# An antibody Fv against a helical face of a maize pentatricopeptide repeat protein

This site on a pentatricopeptide repeat-containing protein from Zea mays mixes hydrophobic side chains (I41, W44, F72, V76) with charged ones (E38, R75, K83). A binder has to cover the former without stripping water from the latter and leaving them unpaired.

Target sequence: MISDAVLVLDRMPRQDTISWNSVISGCSSNGLNSEAIELFIRMWTQGQELDSVDSVTLLSVLPACAQSRYWFAGRVVHGYSVKTGLIGETSLANSLLDMYSNCSDW

Starting Fv: VH: QVQLVQSGAEVKKPGASVKVSCKASGYTSKYYEDSWVRQAPGQGLEWMGVILGETVPIYAQKLQGRVTMTTDTSTSTAYMELRSLRSDDTAVYYCARSEGEIMDVWGQGTTVTVSS VL: DIQMTQSPSSLSASVGDRVTITCRASEDIIDFLSWYQQKPGKAPKLLIYAADNLHTGVPSRFSGSGSGTDFTLTISSLQPEDFATYYCQQDLFLITFGQGTKLEIK

The predicted pose of the binder on its target:
Amino acid sequence: MISDAVLVLDRMPRQDTISWNSVISGCSSNGLNSEAIELFIRMWTQGQELDSVDSVTLLSVLPACAQSRYWFAGRVVHGYSVKTGLIGETSLANSLLDMYSNCSDW
Amino acid sequence: QVQLVQSGAEVKKPGASVKVSCKASGYTSKYYEDSWVRQAPGQGLEWMGVILGETVPIYAQKLQGRVTMTTDTSTSTAYMELRSLRSDDTAVYYCARSEGEIMDVWGQGTTVTVSS
Amino acid sequence: DIQMTQSPSSLSASVGDRVTITCRASEDIIDFLSWYQQKPGKAPKLLIYAADNLHTGVPSRFSGSGSGTDFTLTISSLQPEDFATYYCQQDLFLITFGQGTKLEIK
Repeated sequence: MISDAVLVLDRMPRQDTISWNSVISGCSSNGLNSEAIELFIRMWTQGQELDSVDSVTLLSVLPACAQSRYWFAGRVVHGYSVKTGLIGETSLANSLLDMYSNCSDW
Repeated sequence: QVQLVQSGAEVKKPGASVKVSCKASGYTSKYYEDSWVRQAPGQGLEWMGVILGETVPIYAQKLQGRVTMTTDTSTSTAYMELRSLRSDDTAVYYCARSEGEIMDVWGQGTTVTVSS
Repeated sequence: DIQMTQSPSSLSASVGDRVTITCRASEDIIDFLSWYQQKPGKAPKLLIYAADNLHTGVPSRFSGSGSGTDFTLTISSLQPEDFATYYCQQDLFLITFGQGTKLEIK
């Protein structure tokens, strides 16, 4: 499953933020939580032009973080929001609060 | 209670690779994350990266390109491979498991010595 | 990367003393800070997480405080078994350890 999504992205003639966001959102919306998180991590860690993680990226992956309960993934999203100043966006701040509510079940 | 048991000490030459294993035994939550941390002699702790269950790893930027972290769920074993070894890679290598927000279970450490 | 700076690098104290070790983050890390104890030849042991939460089984003489960029570990009455090196660690964005504080008992 993850390898299929990565293969699609690798075969695209150009990989940009919109393309990554679309695939991440598609995985997250369909309950493919680990897949959404892995794509986010790949987007963030591997591409030079893909270093342009934006608020849509973070909003797309947050539901998957909440559902999967991988704390480190949620913390990376939170930390990235703080470092980039995107935490100032109300929709992102509210989504982070929602994520932490869902992950409080330890 | 989860225990992490690591493979034995290694002596390597510069340019070689090393692969350290970390086997989990005992009770395991389904939501866990394994970090690798190293400590050079007389130095502090250095985080190397994390693998989120069976997903892709996140590596420390300094080690990007030289490190590979994998998991074999059939044997409950995590692996860390460090390539193109240099003398300053001499260290004790730890695996550590996080369940939730805390990294509270550590392996005993694996000494890797890189010498010419 | 978020840098963590501990003070002092080393200190000597007597049994019964109150000991304070500080940790400063290069960026606001909210309360995503942990403290570890490490004895020679042993793996680190978690003492405190989320700045001020005592980990299970850790003696109550240990306490943590702080938020934002400045954090403190306090040992209220030093015991002989507290001889060790102490590390702070942030996990807001990735993981970074402080350089350590070596505590020697006179």

Every structure and binding effect described here, however plausible, is a prediction and has not been measured. Numbering is sequential along each chain. Binder residues are marked heavy or light, and unmarked residues belong to the target. The best design so far is the reference.

At the start, heavy V50, heavy L52, heavy I58 and light I95 surround F72. Light D91 forms a salt bridge with R75, and light E27 with K83.

## The Y70–F72 segment and its neighbouring helices

Trial 1 combines heavy E33I/V56N with light D28M. Here the mutations sharply lower predicted binding. In the reference, heavy E33 hydrogen-bonds to the backbone of W71 and F72, heavy V56 rests against E38 and I41, and light D28 has no stable contact. The variant cannot be placed reliably. Isoleucine cannot form those side-chain hydrogen bonds, which is one possible cause.

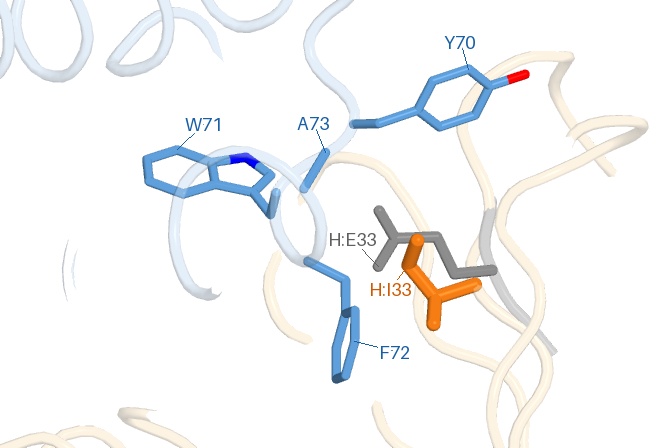
Heavy E33I is overlaid on the earlier pose near Y70, W71 and F72, with the old side chain gray, the new one orange and target residues blue. In every panel, a dashed line is a polar contact in that particular model; the text follows the consensus of the predictions, so the two can differ.

In trial 2, the heavy T55D/I58F variant, the modelled interaction is roughly preserved. Heavy D55 hydrogen-bonds to S34, which threonine only grazes. Heavy F58 keeps I41 but loses F72, while light F93 gains V76. These gains and losses may cancel, and the reference stays.

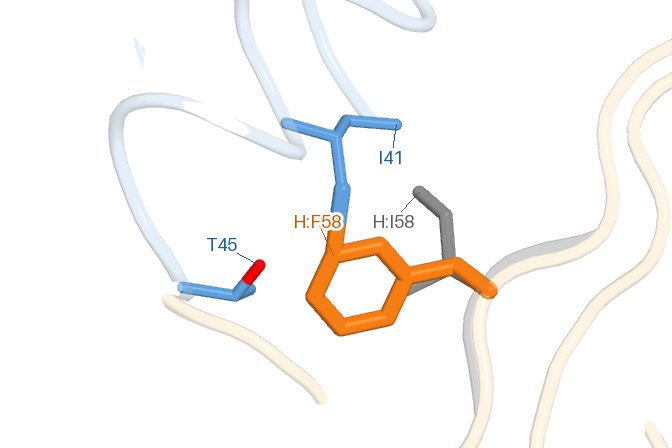
Heavy I58F is shown by I41 and T45, with the old binder laid onto the new pose.

With heavy T55D and light I30L/F93Y, trial 3 likely ranks above the reference as a binder. Light L30 reaches V82, where isoleucine has no steady partner. Light Y93 keeps K83 and trades packing on W44 and Y80 for contact with G79, including a hydrogen bond to its backbone. Heavy D55 makes no lasting contact, so the light chain is the likelier source of the gain. All three mutations carry forward.

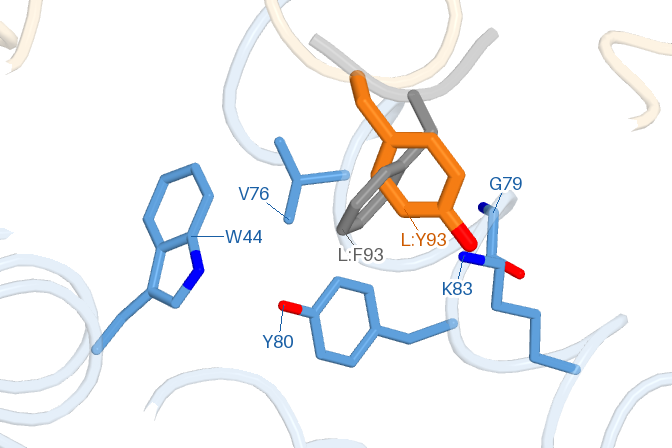
Light F93Y is shown among W44, G79, Y80 and K83.

Trial 4 pairs heavy G100M with light L94E. In silico, affinity falls far below the reference, and no dependable pose emerges. Beforehand, heavy G100 just brushes W71 and R75, and light L94 lies against W44 and V76. Burying a carboxylate on that hydrophobic surface is probably costly, though the methionine may also contribute.

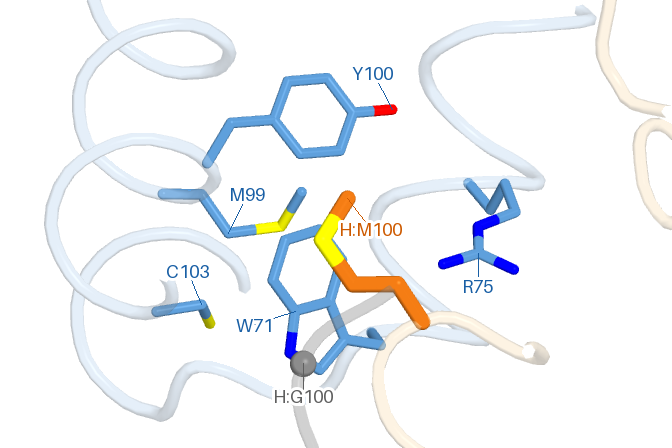
Heavy G100M is overlaid on the earlier pose near target W71, R75 and Y100.

## Heavy CDR2 and the surrounding loops

Adding heavy L52W/I58M in trial 5 should make binding weaker. Heavy W52 keeps Y70 but exchanges F72 for S68. Heavy M58 extends from I41 to F72, A73 and V76. New backbone hydrogen bonds appear at Y70 and R75, while the bond from light Y93 to G79 goes. The bulky tryptophan may fit poorly beside F72, but the contacts do not clearly explain the decline.

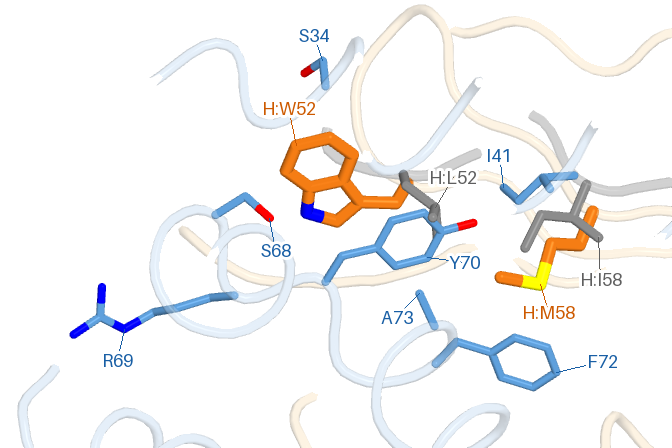
Heavy L52W/I58M is shown with I41, S68, Y70 and F72.

Trial 6 brings heavy V56W and light L92R/Y93V. Here the mutations greatly reduce predicted binding, leaving the pose uncertain. In the reference, heavy V56 touches S34 and E38, light L92 touches R75 and G79, and light Y93 bonds to G79. Crowding by tryptophan, repulsion between arginine and R75, and loss of the tyrosine ring are all plausible causes.

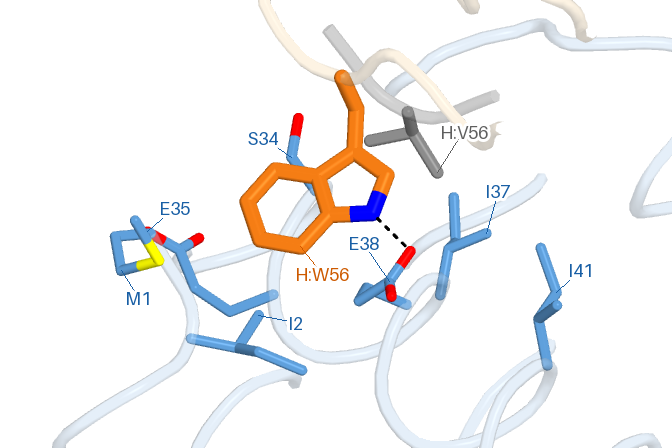
Heavy V56W is shown near S34, I37, E38 and I41.

In trial 7, the variant with heavy Y31M and light E27Y/L30I, the computed interaction is weakened. Heavy M31 retains tyrosine's contacts with R69 and W106. Light Y27 lies against K83 but cannot replace the salt bridge, and light I30 loses V82. Light Y93 also switches its hydrogen bond from G79 to W44. The lost charge pair and packing seem the likeliest costs.

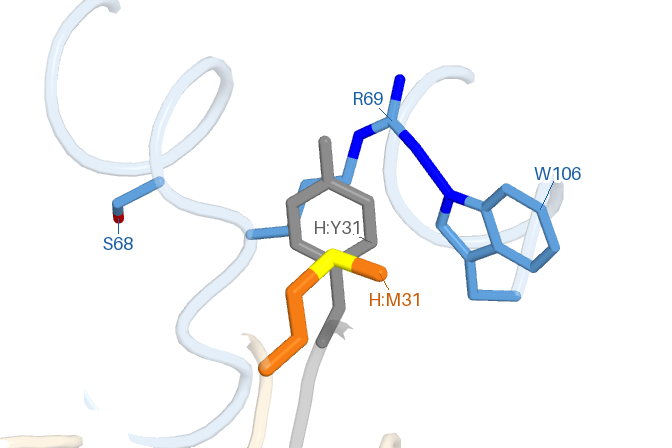
Heavy Y31M is shown with S68, R69 and W106.

With heavy G53R/E101L, trial 8 likely ranks below the reference. Heavy R53 adds hydrogen bonds to S68 and Y70, where glycine hardly touches the target, and heavy L101 spreads from W71 onto F72 and R75. However, the pose shifts, and heavy E33 loses its bonds to the W71 and F72 backbone. The new contacts apparently do not repay that disruption.

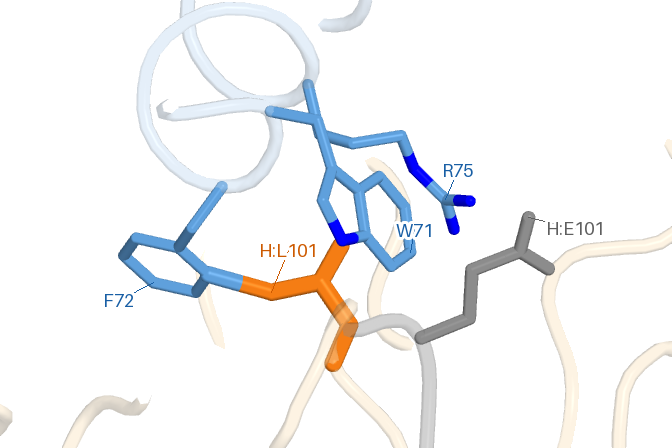
Heavy E101L is shown by W71, F72 and R75, with the old binder laid onto the new pose.

Trial 9 introduces heavy E33Q/E99D and light I95A. In silico, affinity declines relative to the reference. Heavy Q33 keeps the backbone hydrogen bonds but loses packing along Y70–F72. Heavy D99 only skims W71, a small change from the unengaged glutamate. Light A95 scarcely reaches F72, and light Y93 loses its G79 bond. Thinner coverage of F72 may explain the result.

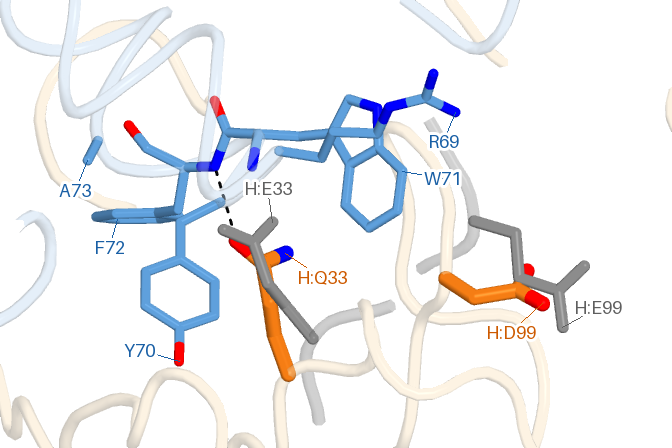
Heavy E33Q/E99D is shown beside Y70, W71 and F72.

## The I41, W44 and V76 surface

Adding heavy P57I/I58F in trial 10 should make binding tighter. Where heavy I58 touches only I41, phenylalanine spans I41, W44, F72, A73 and V76. Heavy I57, replacing an unengaged proline, merely grazes I41. Because the same phenylalanine brings no net gain in trial 2, removing proline may let the ring settle, although the light chain also differs.

Elsewhere, heavy V56 moves from E38 to I37 and Y70, and heavy D55 approaches the like-charged E38. Light Y93 loses its G79 bond, which therefore seems dispensable. Both mutations join the reference.

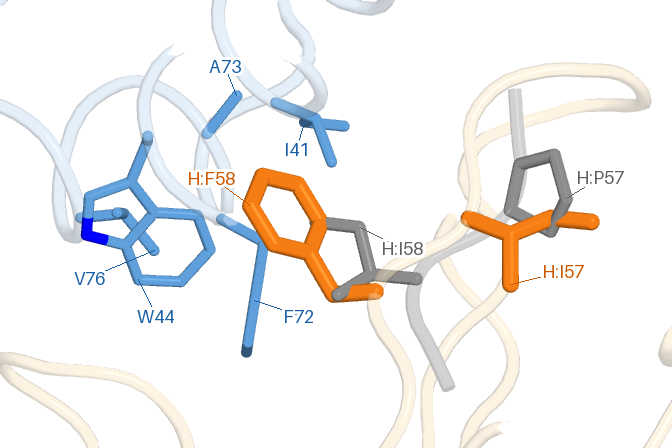
Heavy P57I/I58F is shown with I41, W44, F72, A73 and V76.

Trial 11 makes the reversions heavy F58I and light Y93F. Here the pair lowers predicted binding. Heavy I58 holds I41 and F72 but gives up W44, A73 and V76. Light F93 loses V76 and the hydrogen bond that tyrosine now makes to W44. Either loss could matter.

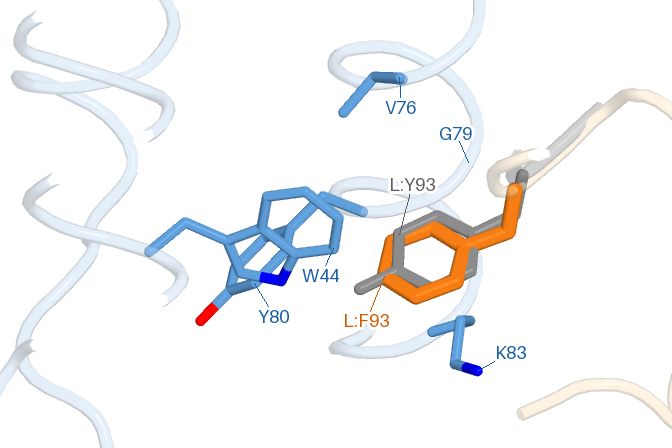
Light Y93F is shown among W44, V76, Y80 and K83.

In trial 12, the heavy D55S/F58I variant, the modelled interaction is weakened. Serine loses the hydrogen bonds that heavy D55 now makes to S34 and Y70, and heavy I58 again misses A73 and V76. Removing the charge near E38 does not compensate. Trials 11 and 12 together point to the value of heavy F58, though neither isolates it.

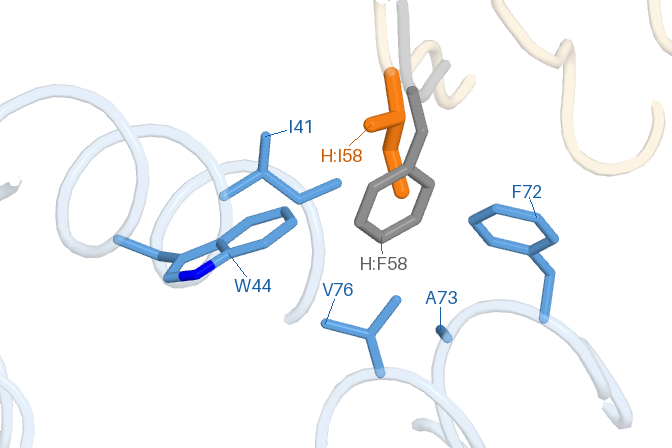
Heavy F58I is shown with I41, W44, F72, A73 and V76.

## The edges at S34 and H78

With heavy V56T and light I95Q, trial 13 likely ranks far below the reference. Heavy T56 keeps I37 but swaps S34 and Y70 for E38, and heavy D55 loses its hydrogen bonds. Light Q95 still touches F72. Both mutations put polar groups where hydrocarbon meets the target, so a desolvation cost is plausible.

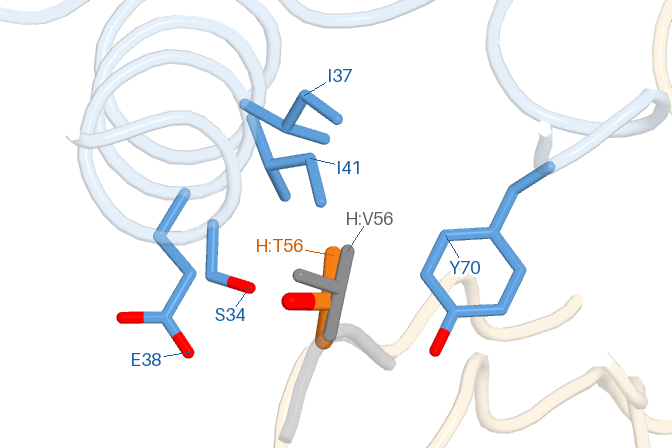
Heavy V56T is shown near S34, I37, E38 and Y70.

Trial 14 pairs heavy V56A with light L94I. In silico, affinity drops steeply relative to the reference. Heavy A56 loses I37 and Y70 and hardly reaches S34. Nearby, heavy D55 loses its S34 bond and heavy F58 leaves W44. Light I94 retains leucine's contacts with W44 and F72, which makes the alanine the stronger suspect.

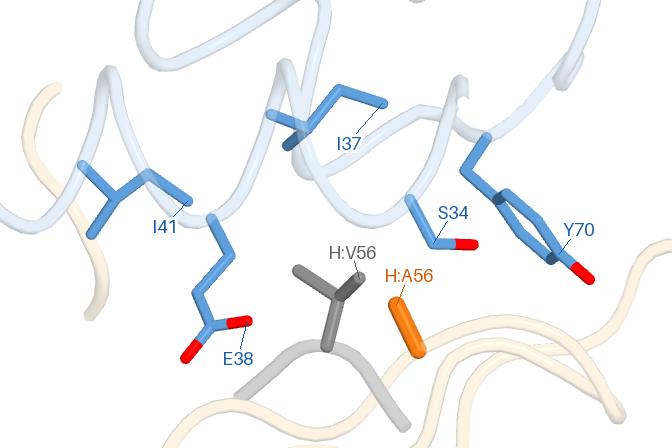
Heavy V56A is shown near S34, I37, I41 and Y70.

Adding heavy G100D and light L30E in trial 15 should make binding tighter. Light L30 by now only brushes H78, whereas glutamate hydrogen-bonds to it. Heavy D100 has no stable contact, where glycine grazes W71, and heavy E33 loses its W71 bond and F72 packing. The new polar contact may account for the gain, perhaps helped by extra negative charge near R75. Both mutations are kept.

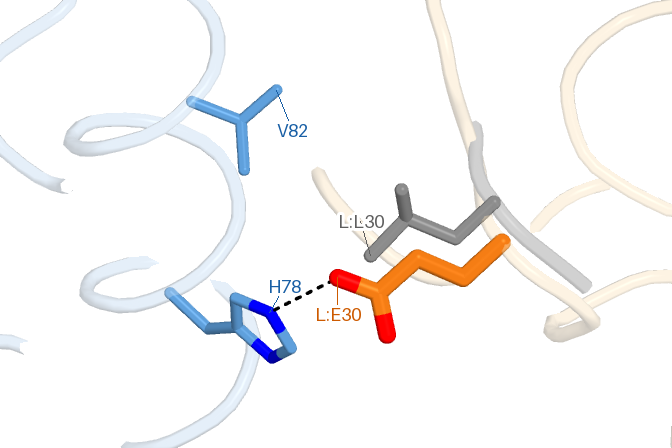
Light L30E is shown with H78 and V82.

## The whole interface

The trial 15 design is the best overall and is predicted to bind far better than the start, with a confidently modelled interface. It carries heavy T55D/P57I/I58F/G100D and light I30E/F93Y.

Final Fv: VH: QVQLVQSGAEVKKPGASVKVSCKASGYTSKYYEDSWVRQAPGQGLEWMGVILGEDVIFYAQKLQGRVTMTTDTSTSTAYMELRSLRSDDTAVYYCARSEDEIMDVWGQGTTVTVSS VL: DIQMTQSPSSLSASVGDRVTITCRASEDIEDFLSWYQQKPGKAPKLLIYAADNLHTGVPSRFSGSGSGTDFTLTISSLQPEDFATYYCQQDLYLITFGQGTKLEIK

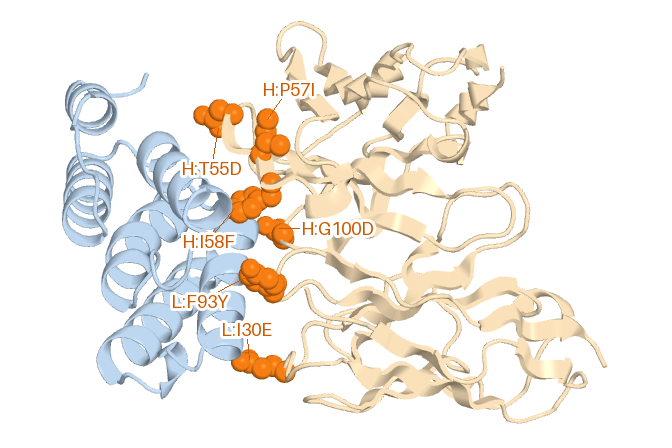
The final complex shows the target in pale blue and the binder in pale orange, with side chains that differ from the start as orange spheres.

The predictions favor a hydrophobic center. Heavy F58, beside heavy I57, covers the surface formed by I41, W44 and V76. Heavy W47, heavy V50, heavy L52, light L94 and light I95 enclose F72. Light Y93 supplies a ring against Y80 and K83 and a hydrogen bond to W44. Heavy position 56 appears to need a compact hydrophobic residue: every variant replacing its valine fares far worse, although each carries other mutations.

Around that center, the predictions favor acidic side chains with specific partners. Heavy E33 meets the F72 backbone, heavy D55 meets S34 and Y70, and light E30 meets H78. Heavy E101 and light D91 pair with R75, and light E27 pairs with K83. The modelled results argue against removing these partners, putting polar or smaller residues into the hydrophobic center, or adding bulk that gains contacts by displacing existing ones.